# Tuning a minibinder against aspartate carbamoyltransferase

The target is the catalytic subunit of aspartate carbamoyltransferase from Flavobacterium psychrophilum.

Target sequence: MKELSVNNLLGIKYINENDINLVFETADHFKEVINRPIKKVPSLRDITIANIFFENSTRTKLSFELAQKRLSADVINFAASSSSVTKGETLVDTVNNILSMKVDMVVMRHASPGAAVFLSKNVKASIVNAGDGAHEHPTQALLDAYTIREKLGDVAGKKIVIVGDILHSRVALSNIYSLQKLGAEVRVCGPKTLIPKYIEALGVKVEPNLRKALEWCDVANMLRVQNERLDISYFPSTREYAMQYGLDKNLLDSLNKEIVIMHPGPINRGVEITSDVADSRQSVILNQVENGVAVRMAVIYLLASKIK

Starting binder: DEREELKEEMKELFEELKEKGVKVLLNGEERDADDLVKKLFERFDLEMLQGMYNFLKDYGMDFDVDFNI

Predicted complex (target, then binder):
């Protein structure tokens, strides 16, 4: 039986193409399972997983929970408390206390880039990075690439543009790594102040004009715009963003081809993407959600199979 | 014995966390501390339960907790 080259999923940076393909092959099997009347399998019956979310993320947390439930794992969910008067605890304190829980696997979301790597060096549990600052979101990148493979047959040779706030996006960086490792060509599009200066050193071209980006691509991944996460000096209004970087039906229909429309969710309808585009036949956003469960089941299953 | 002592300590801890506004749930639902502890002790061995207690004692105020078992 093939196995992952790693004992953790810390980021797409640390895995190879064979690892990604193994996740996809395994997800193909779980996708069959989740589309049947009986969806739960006893694969992780003796495995305990702690989901530790120092930042709240309803969509990612629920996707992991459903995946874990379908694998019959026992799960302890820790989500940042609204009643907490203590500021966020240090990563060192987290490491010491995770050791005391004796869990087999930790799924962790943390505000600090590199938090998952740090944790993996200090605990025995298998670590799954559920997002670490503006750094990586590896299961999102895996499910995005899986969805492209499902829709277009193969990721290799495909042209993907990621549109939005690239500077603050953990989704963008993990997608760049995964798509390039699978042989795709990646460009980024967004306001100049929201494009990292280092991005071209990663082998990605910047296309500042949205229409030109869409005319070039096979797949457009439209990122969520969050005003509260942006310095107001960088982005004057959601209306102005929508005019320059929003995908509406008129723009989509004006292209001389069909493109695949993705969005990692949740959608600001009428900002980065309009409702009629999000709900169009070219949209695979609902497929991304379904595939996310299967891909997370695959990741958790493959990592758990290496625990002895 | 150690098991019964831990059972009482966990019950007291869950009651304290709830009094301080921390959500402590079983399968997404609020439960009496007695019911929650009973379910946990049916599912997990003593080593795991001790680890849970130690973590929650030190850091339970920072997290809402939901046991999906």
């Amino acid at each position: 039986m093939k196995e992952l080259s790693v004992n953790n999923l810390l980021g797409i940076k640390y895995i190879n193409e064979n690892d990604i393909n193994l996740v996809f092959e395994t997800a193909d099997h779980f996708k069959e399972v989740i589309n049947r009347p009986i969806k739960k399998v006893p694969s992780l019956r003796d495995i305990t997983i702690a989901n530790i979310f120092f930042e709240n993320s309803t969509r990612t947390k629920l996707s992991f929970e459903l995946a874990q439930k379908r694998l019959s794992a026992d799960v302890i969910n820790f989500a940042a408390s609204s009643s907490s008067v203590t500021k966020g605890e240090t990563l060192v304190d987290t490491v010491n206390n995770i050791l005391s829980m004796k869990v087999d696997m930790v799924v962790m979301r943390h505000a600090s880039p590199g938090a998952a790597v740090f944790l993996s060096k200090n605990v025995k549990a298998s670590i799954v990075n559920a997002g670490d600052g503006a750094h990586e979101h590896p299961t999102q990148a895996l499910l995005d690439a899986y969805t492209i493979r499902e829709k277009l047959g193969d990721v290799a040779g495909k042209k993907i543009v990621i549109v939005g706030d690239i500077l603050h996006s953990r989704v963008a960086l993990s997608n760049i790594y995964s798509l390039q490792k699978l042989g795709a060509e990646v460009r980024v599009c967004g306001p100049k102040t929201l494009i990292p200066k280092y991005i071209e050193a990663l082998g990605v071209k910047v296309e500042p004009n949205l229409r030109k980006a869409l005319e070039w691509c096979d797949v457009a991944n439209m990122l969520r715009v969050q005003n509260e996460r942006l310095d107001i000096s960088y982005f004057p209004s959601t209306r102005e963003y929508a005019m320059q970087y929003g995908l509406d039906k008129n723009l989509l229909d004006s292209l001389n081809k069909e493109i695949v429309i993705m969005h990692p969710g949740p959608i600001n309808r009428g900002v980065e993407i309009t409702s009629d585009v999000a709900d169009s036949r070219q949209s695979v956003i609902l497929n991304q959600v379904e595939n996310g469960v299967a891909v997370r089941m695959a990741v958790i299953y493959l990592l758990a199979s290496k625990i002895k | 014995d150690e098991r019964e002592e831990l059972k009482e300590e966990m019950k007291e801890l869950f009651e304290e966390l709830k009094e301080k506004g921390v959500k402590v749930l079983l399968n997404g639902e609020e439960r009496d501390a007695d019911d929650l502890v009973k379910k946990l002790f049916e599912r997990f061995d003593l080593e795991m339960l001790q680890g849970m207690y130690n973590f929650l004692k030190d850091y339970g105020m920072d997290f809402d907790v939901d046991f999906n078992i």

Every structure here is computed, and every verdict on binding comes from a predicted score for the interface rather than a measurement.

## The second strand and third helix

Round 1 tries D66->S in the binder's second strand, where the aspartate pairs backbone to backbone with target N77. Computed binding is essentially unchanged, so the starting design remains the reference. Serine keeps the pairing, which suggests that the main chain matters more here than the acidic side chain.

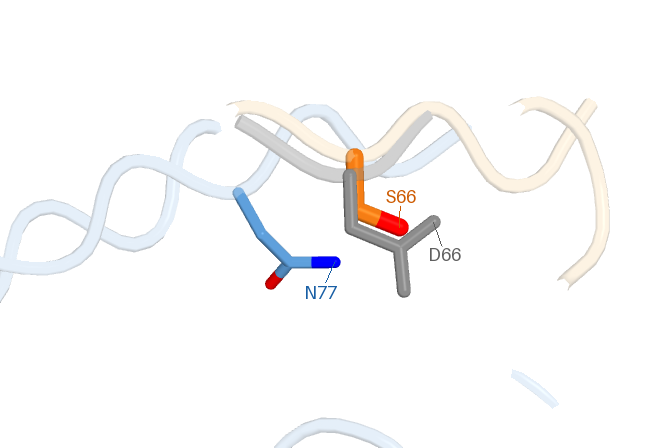
D66->S beside target N77, with the old side chain gray, the new one orange and target residues blue. Each close-up shows one of several predicted models, with close polar atoms joined by dashes; the text follows the consensus of the predictions, so the two can differ.

Round 2 makes the change M48->Q in the third helix, where methionine rests against target T48, K102 and V103. The result is a predicted gain, and this design becomes the reference. Glutamine lies against target M101 and K102, while binder M52, F55 and F63 pick up target M101, I98 and T94, respectively. A polar amide may suit the lysine's surroundings, though the shifted packing nearby could matter as much.

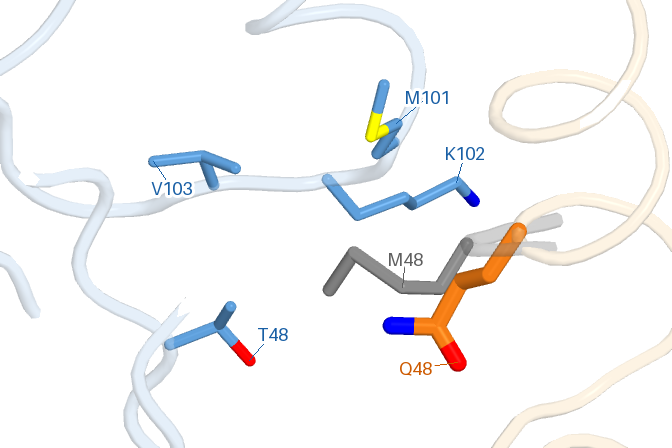
M48->Q with target T48, M101, K102 and V103.

Round 3 combines E47->K/F55->I on the same helix. E47 forms a salt bridge with target K102, and F55 nestles among target F78, N97, I98 and M101. Computed binding goes down sharply, and no reliable bound arrangement emerges. Lysine would face a like charge and isoleucine would fill less space than the ring, so either change could be responsible.

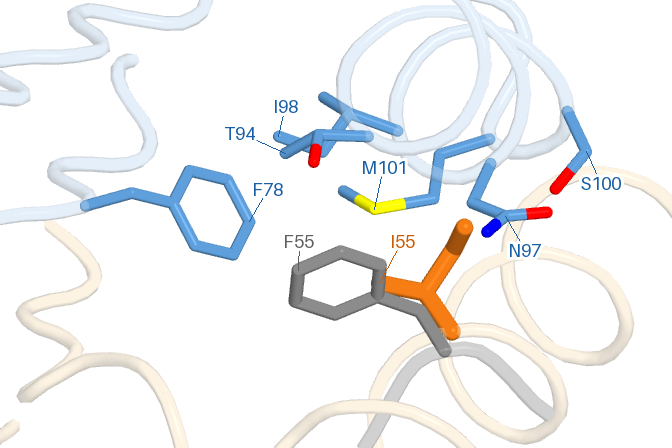
F55->I with target F78, T94, N97, I98, S100 and M101.

## Along the paired strand

In round 4, V22->I/D66->W alters a binder loop residue with no lasting target contact, along with the strand residue paired with target N77. The variant is inferior by the score and is dropped. I22 just grazes target S81 and S83. W66 keeps the pairing, touches target K61, E65 and A79, and hydrogen-bonds to E65. However, binder F55 loses target I98 and binder F63 loses target T94, so the new contacts may come at the expense of better ones.

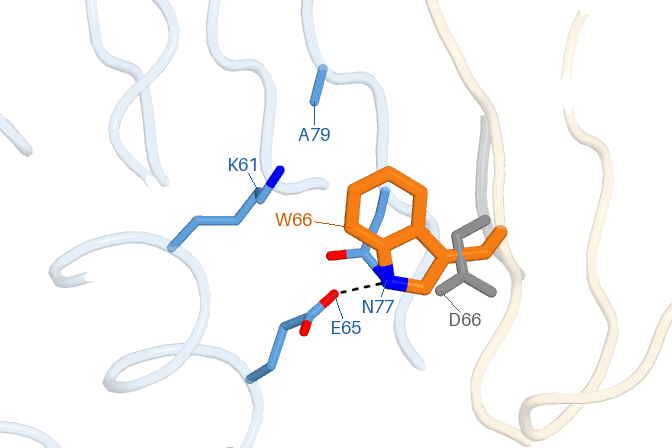
D66->W with target K61, E65, N77 and A79.

Round 5 tests I69->E at the binder's C-terminus, where isoleucine leans on target D74. A large predicted loss follows, with the binder's placement left uncertain. The likely cause is an acid set beside another acid, together with the removal of nonpolar packing.

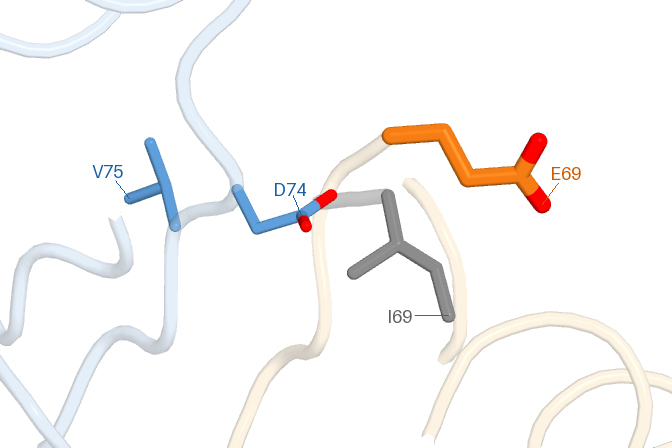
I69->E with target D74 and V75.

Round 6 brings N54->K/D64->E. Binder N54, in the third helix, has no consistent partner, while D64 pairs its backbone with target A79. Computed binding goes up, and both changes enter the reference. K54 brushes target N97, E64 retains the pairing, and binder D62 adds a backbone hydrogen bond to target S81. These small differences do not clearly explain the gain or show which change supplies it.

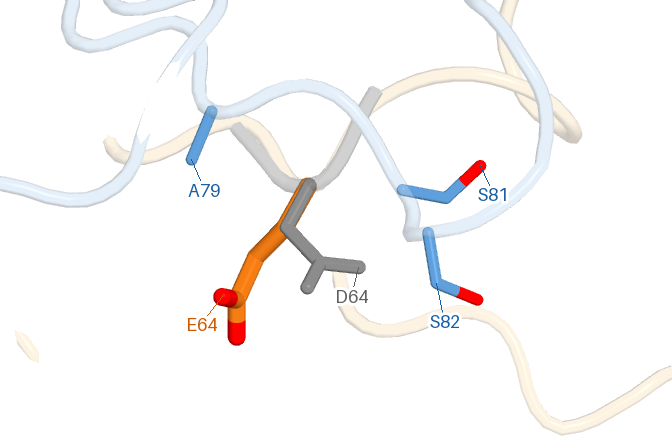
D64->E with target A79, S81 and S82.

## Around target I76 and F78

Round 7 replaces two binder rings through F55->M/F67->V. F55 sits among target F78, N97, I98 and M101, and F67 rests on target I76. By the score, the variant is far inferior. Methionine misses I98, and valine only skims target V75 and I76. Both substitutes are hydrophobic, so the trouble probably lies in size or shape at one or both sites.

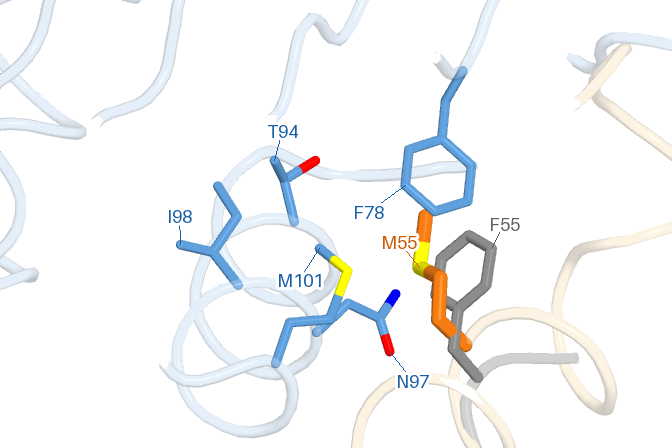
F55->M with target F78, T94, N97, I98 and M101.

Round 8 pairs F44->H/F67->W. Binder F44, in a loop, lightly touches target T48 and D74, while F67 covers target I76. Computed binding falls steeply. Histidine makes no lasting target contact, and tryptophan still reaches I76. The contacts leave the size of the loss unexplained, although the larger ring might fit poorly, or F44 might help support the binder's own fold.

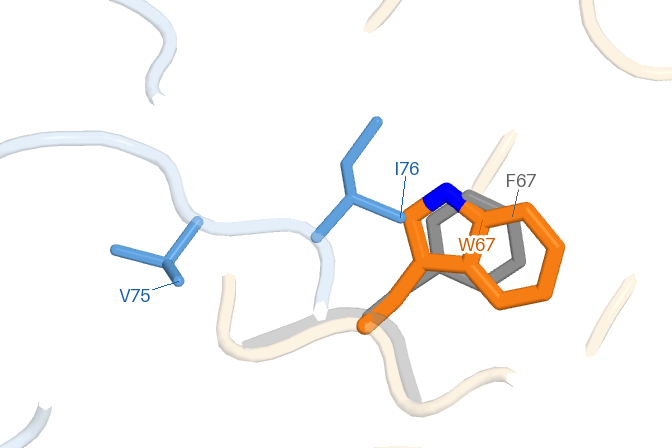
F67->W with target V75 and I76.

Round 9 introduces R43->W/V65->K. R43, in the binder's second helix, makes a salt bridge with target D74, and strand residue V65 contacts target F78. The predicted loss is large, and the model finds no dependable way to dock the variant. Removing the salt bridge and bringing a charge against an aromatic surface are both plausible causes.

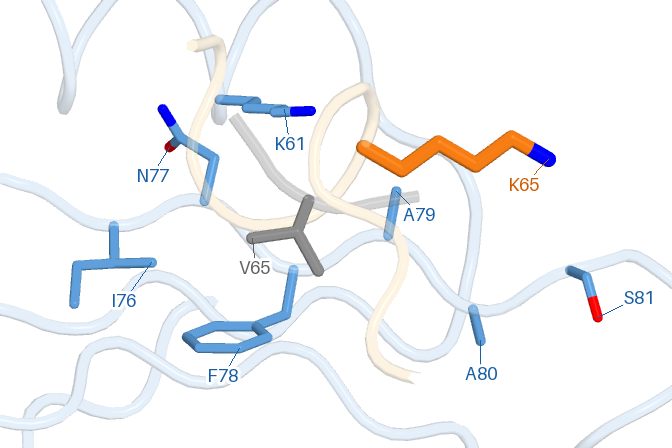
V65->K, with the variant laid onto the earlier design's pose, near target K61, I76, N77, F78, A79, A80 and S81.

In round 10 the changes are E47->Q/F63->E. Binder E47 pairs with the charge of target K102, and strand residue F63 fits among target F54, F78, A79, A80 and T94. The design comes out far inferior by the score. Q47 touches K102 without a salt bridge. E63 lies along target A79, A80 and S81, away from the aromatic residues, and binder D62 loses its backbone bonds to S81. A charged side chain probably suits this hydrophobic patch poorly, though the missing bridge may contribute.

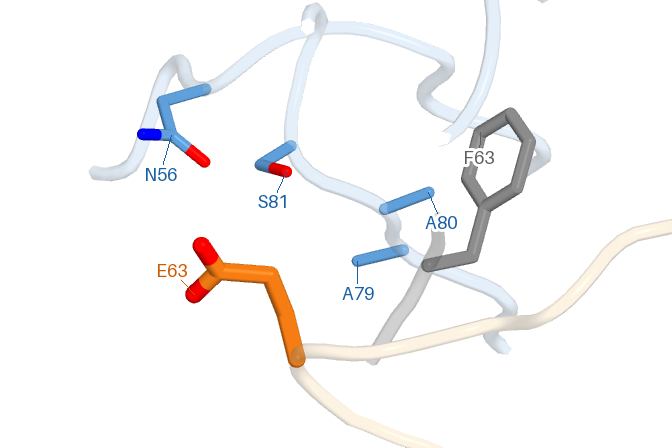
F63->E, with the old binder laid onto the new pose, near target N56, A79, A80 and S81.

## The helices and neighbouring strand

Round 11 applies R43->K alone, at the binder's salt bridge to target D74. Computed binding holds about level, and the reference keeps its arginine. Lysine preserves the bridge and also rests against D74, suggesting that either positive side chain can serve.

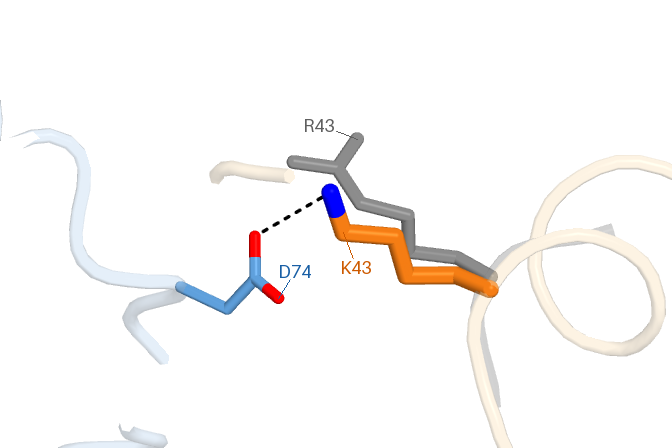
R43->K with target D74.

Round 12 tries G51->W/F63->S. Binder G51, in the third helix, makes only glancing contact with target S100 and M101, while F63 occupies the patch around target F54 and F78. The outcome is a heavy predicted loss, with no trustworthy model of the complex. Tryptophan may be too bulky where the helix passes close to the target, and serine would leave much of the ring's space empty.

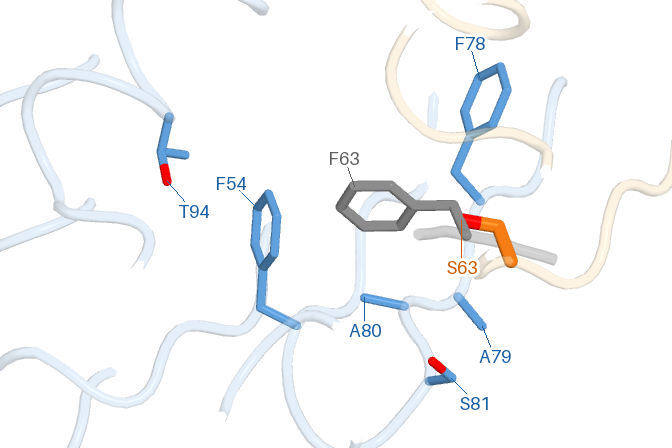
F63->S with target F54, F78, A79, A80, S81 and T94.

Round 13 takes F55->E/F67->L to the binder rings that meet target F78, N97, I98 and M101 on one side and target I76 on the other. Computed binding goes far down, and the bound position is unresolved. Glutamate would put a charge into largely nonpolar surroundings, and leucine may cover I76 less well. Their separate costs are unknown.

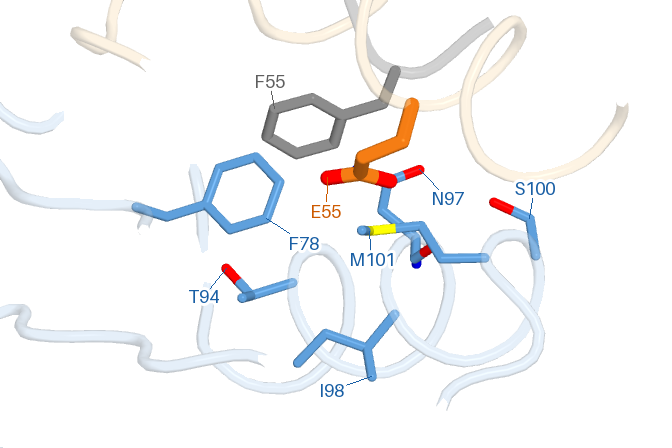
F55->E with target F78, T94, N97, I98, S100 and M101.

Round 14 joins R43->K/D58->K. Binder R43 bridges to target D74, whereas D58, in the third helix, has no persistent target contact. This brings a predicted gain and a new reference. K43 keeps its bridge, K58 forms a new one with target D93, and binder Y59 trades contact with target E89 for T94. Since R43->K alone makes little difference, the gain most likely comes from D58->K, which offers D93 an opposite charge.

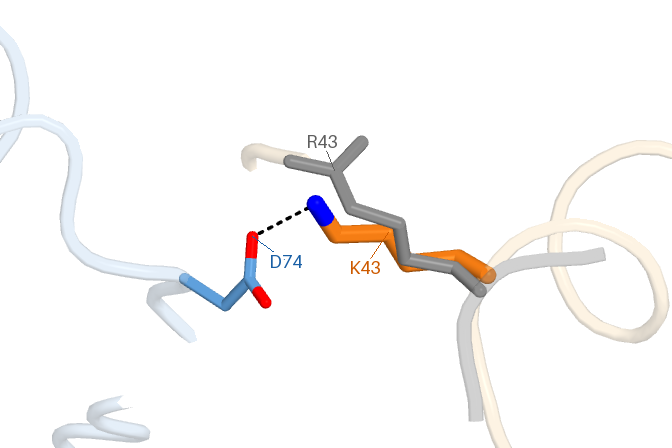
R43->K with target D74.

## What the target wants

The best design overall comes from round 14 and carries R43->K/M48->Q/N54->K/D58->K/D64->E. It is far superior to the start by the score, and its interface is predicted with confidence.

Final binder: DEREELKEEMKELFEELKEKGVKVLLNGEERDADDLVKKLFEKFDLEQLQGMYKFLKKYGMDFEVDFNI

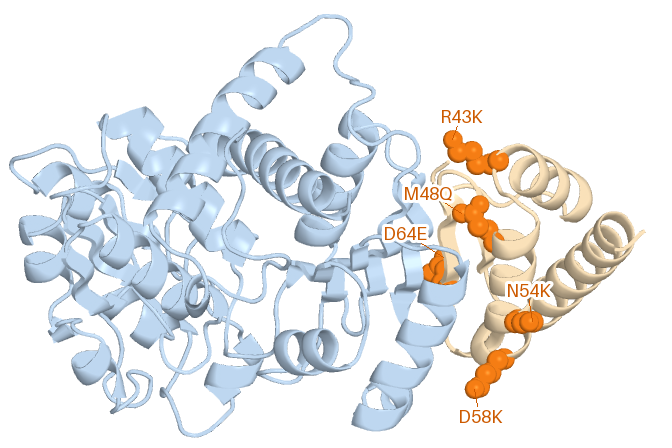
The whole final complex, with the target pale blue, the binder pale orange and side chains that differ from the start shown as orange spheres.

The predictions favor a binder strand that pairs with the target's own, with the backbones of binder residues 62, 64, 66 and 68 bonding to target S81, A79, N77 and V75. Position 66 tolerates aspartate or serine.

Alongside this pairing, they favor hydrophobic packing: binder F55 against target F78, I98 and M101, F63 against target F54 and F78, V65 against F78, and F67 against I76. Every variant replacing one of these shows a large predicted loss, although each also carries a second change.

Around that core, the models prefer complementary charges: lysine or arginine at binder 43 for target D74, lysine at 58 for target D93, and acids at 45 and 47 for target K102. Glutamine suits binder position 48, where it hydrogen-bonds to the backbone of target M101 in the final model, and binder Y59 hydrogen-bonds to target D93.

The clearest thing to avoid is an acid in place of binder I69, beside target D74. With less certainty, the predictions also argue against charges in the hydrophobic core, resizing its phenylalanines, and tryptophan at binder positions 43, 51 or 66.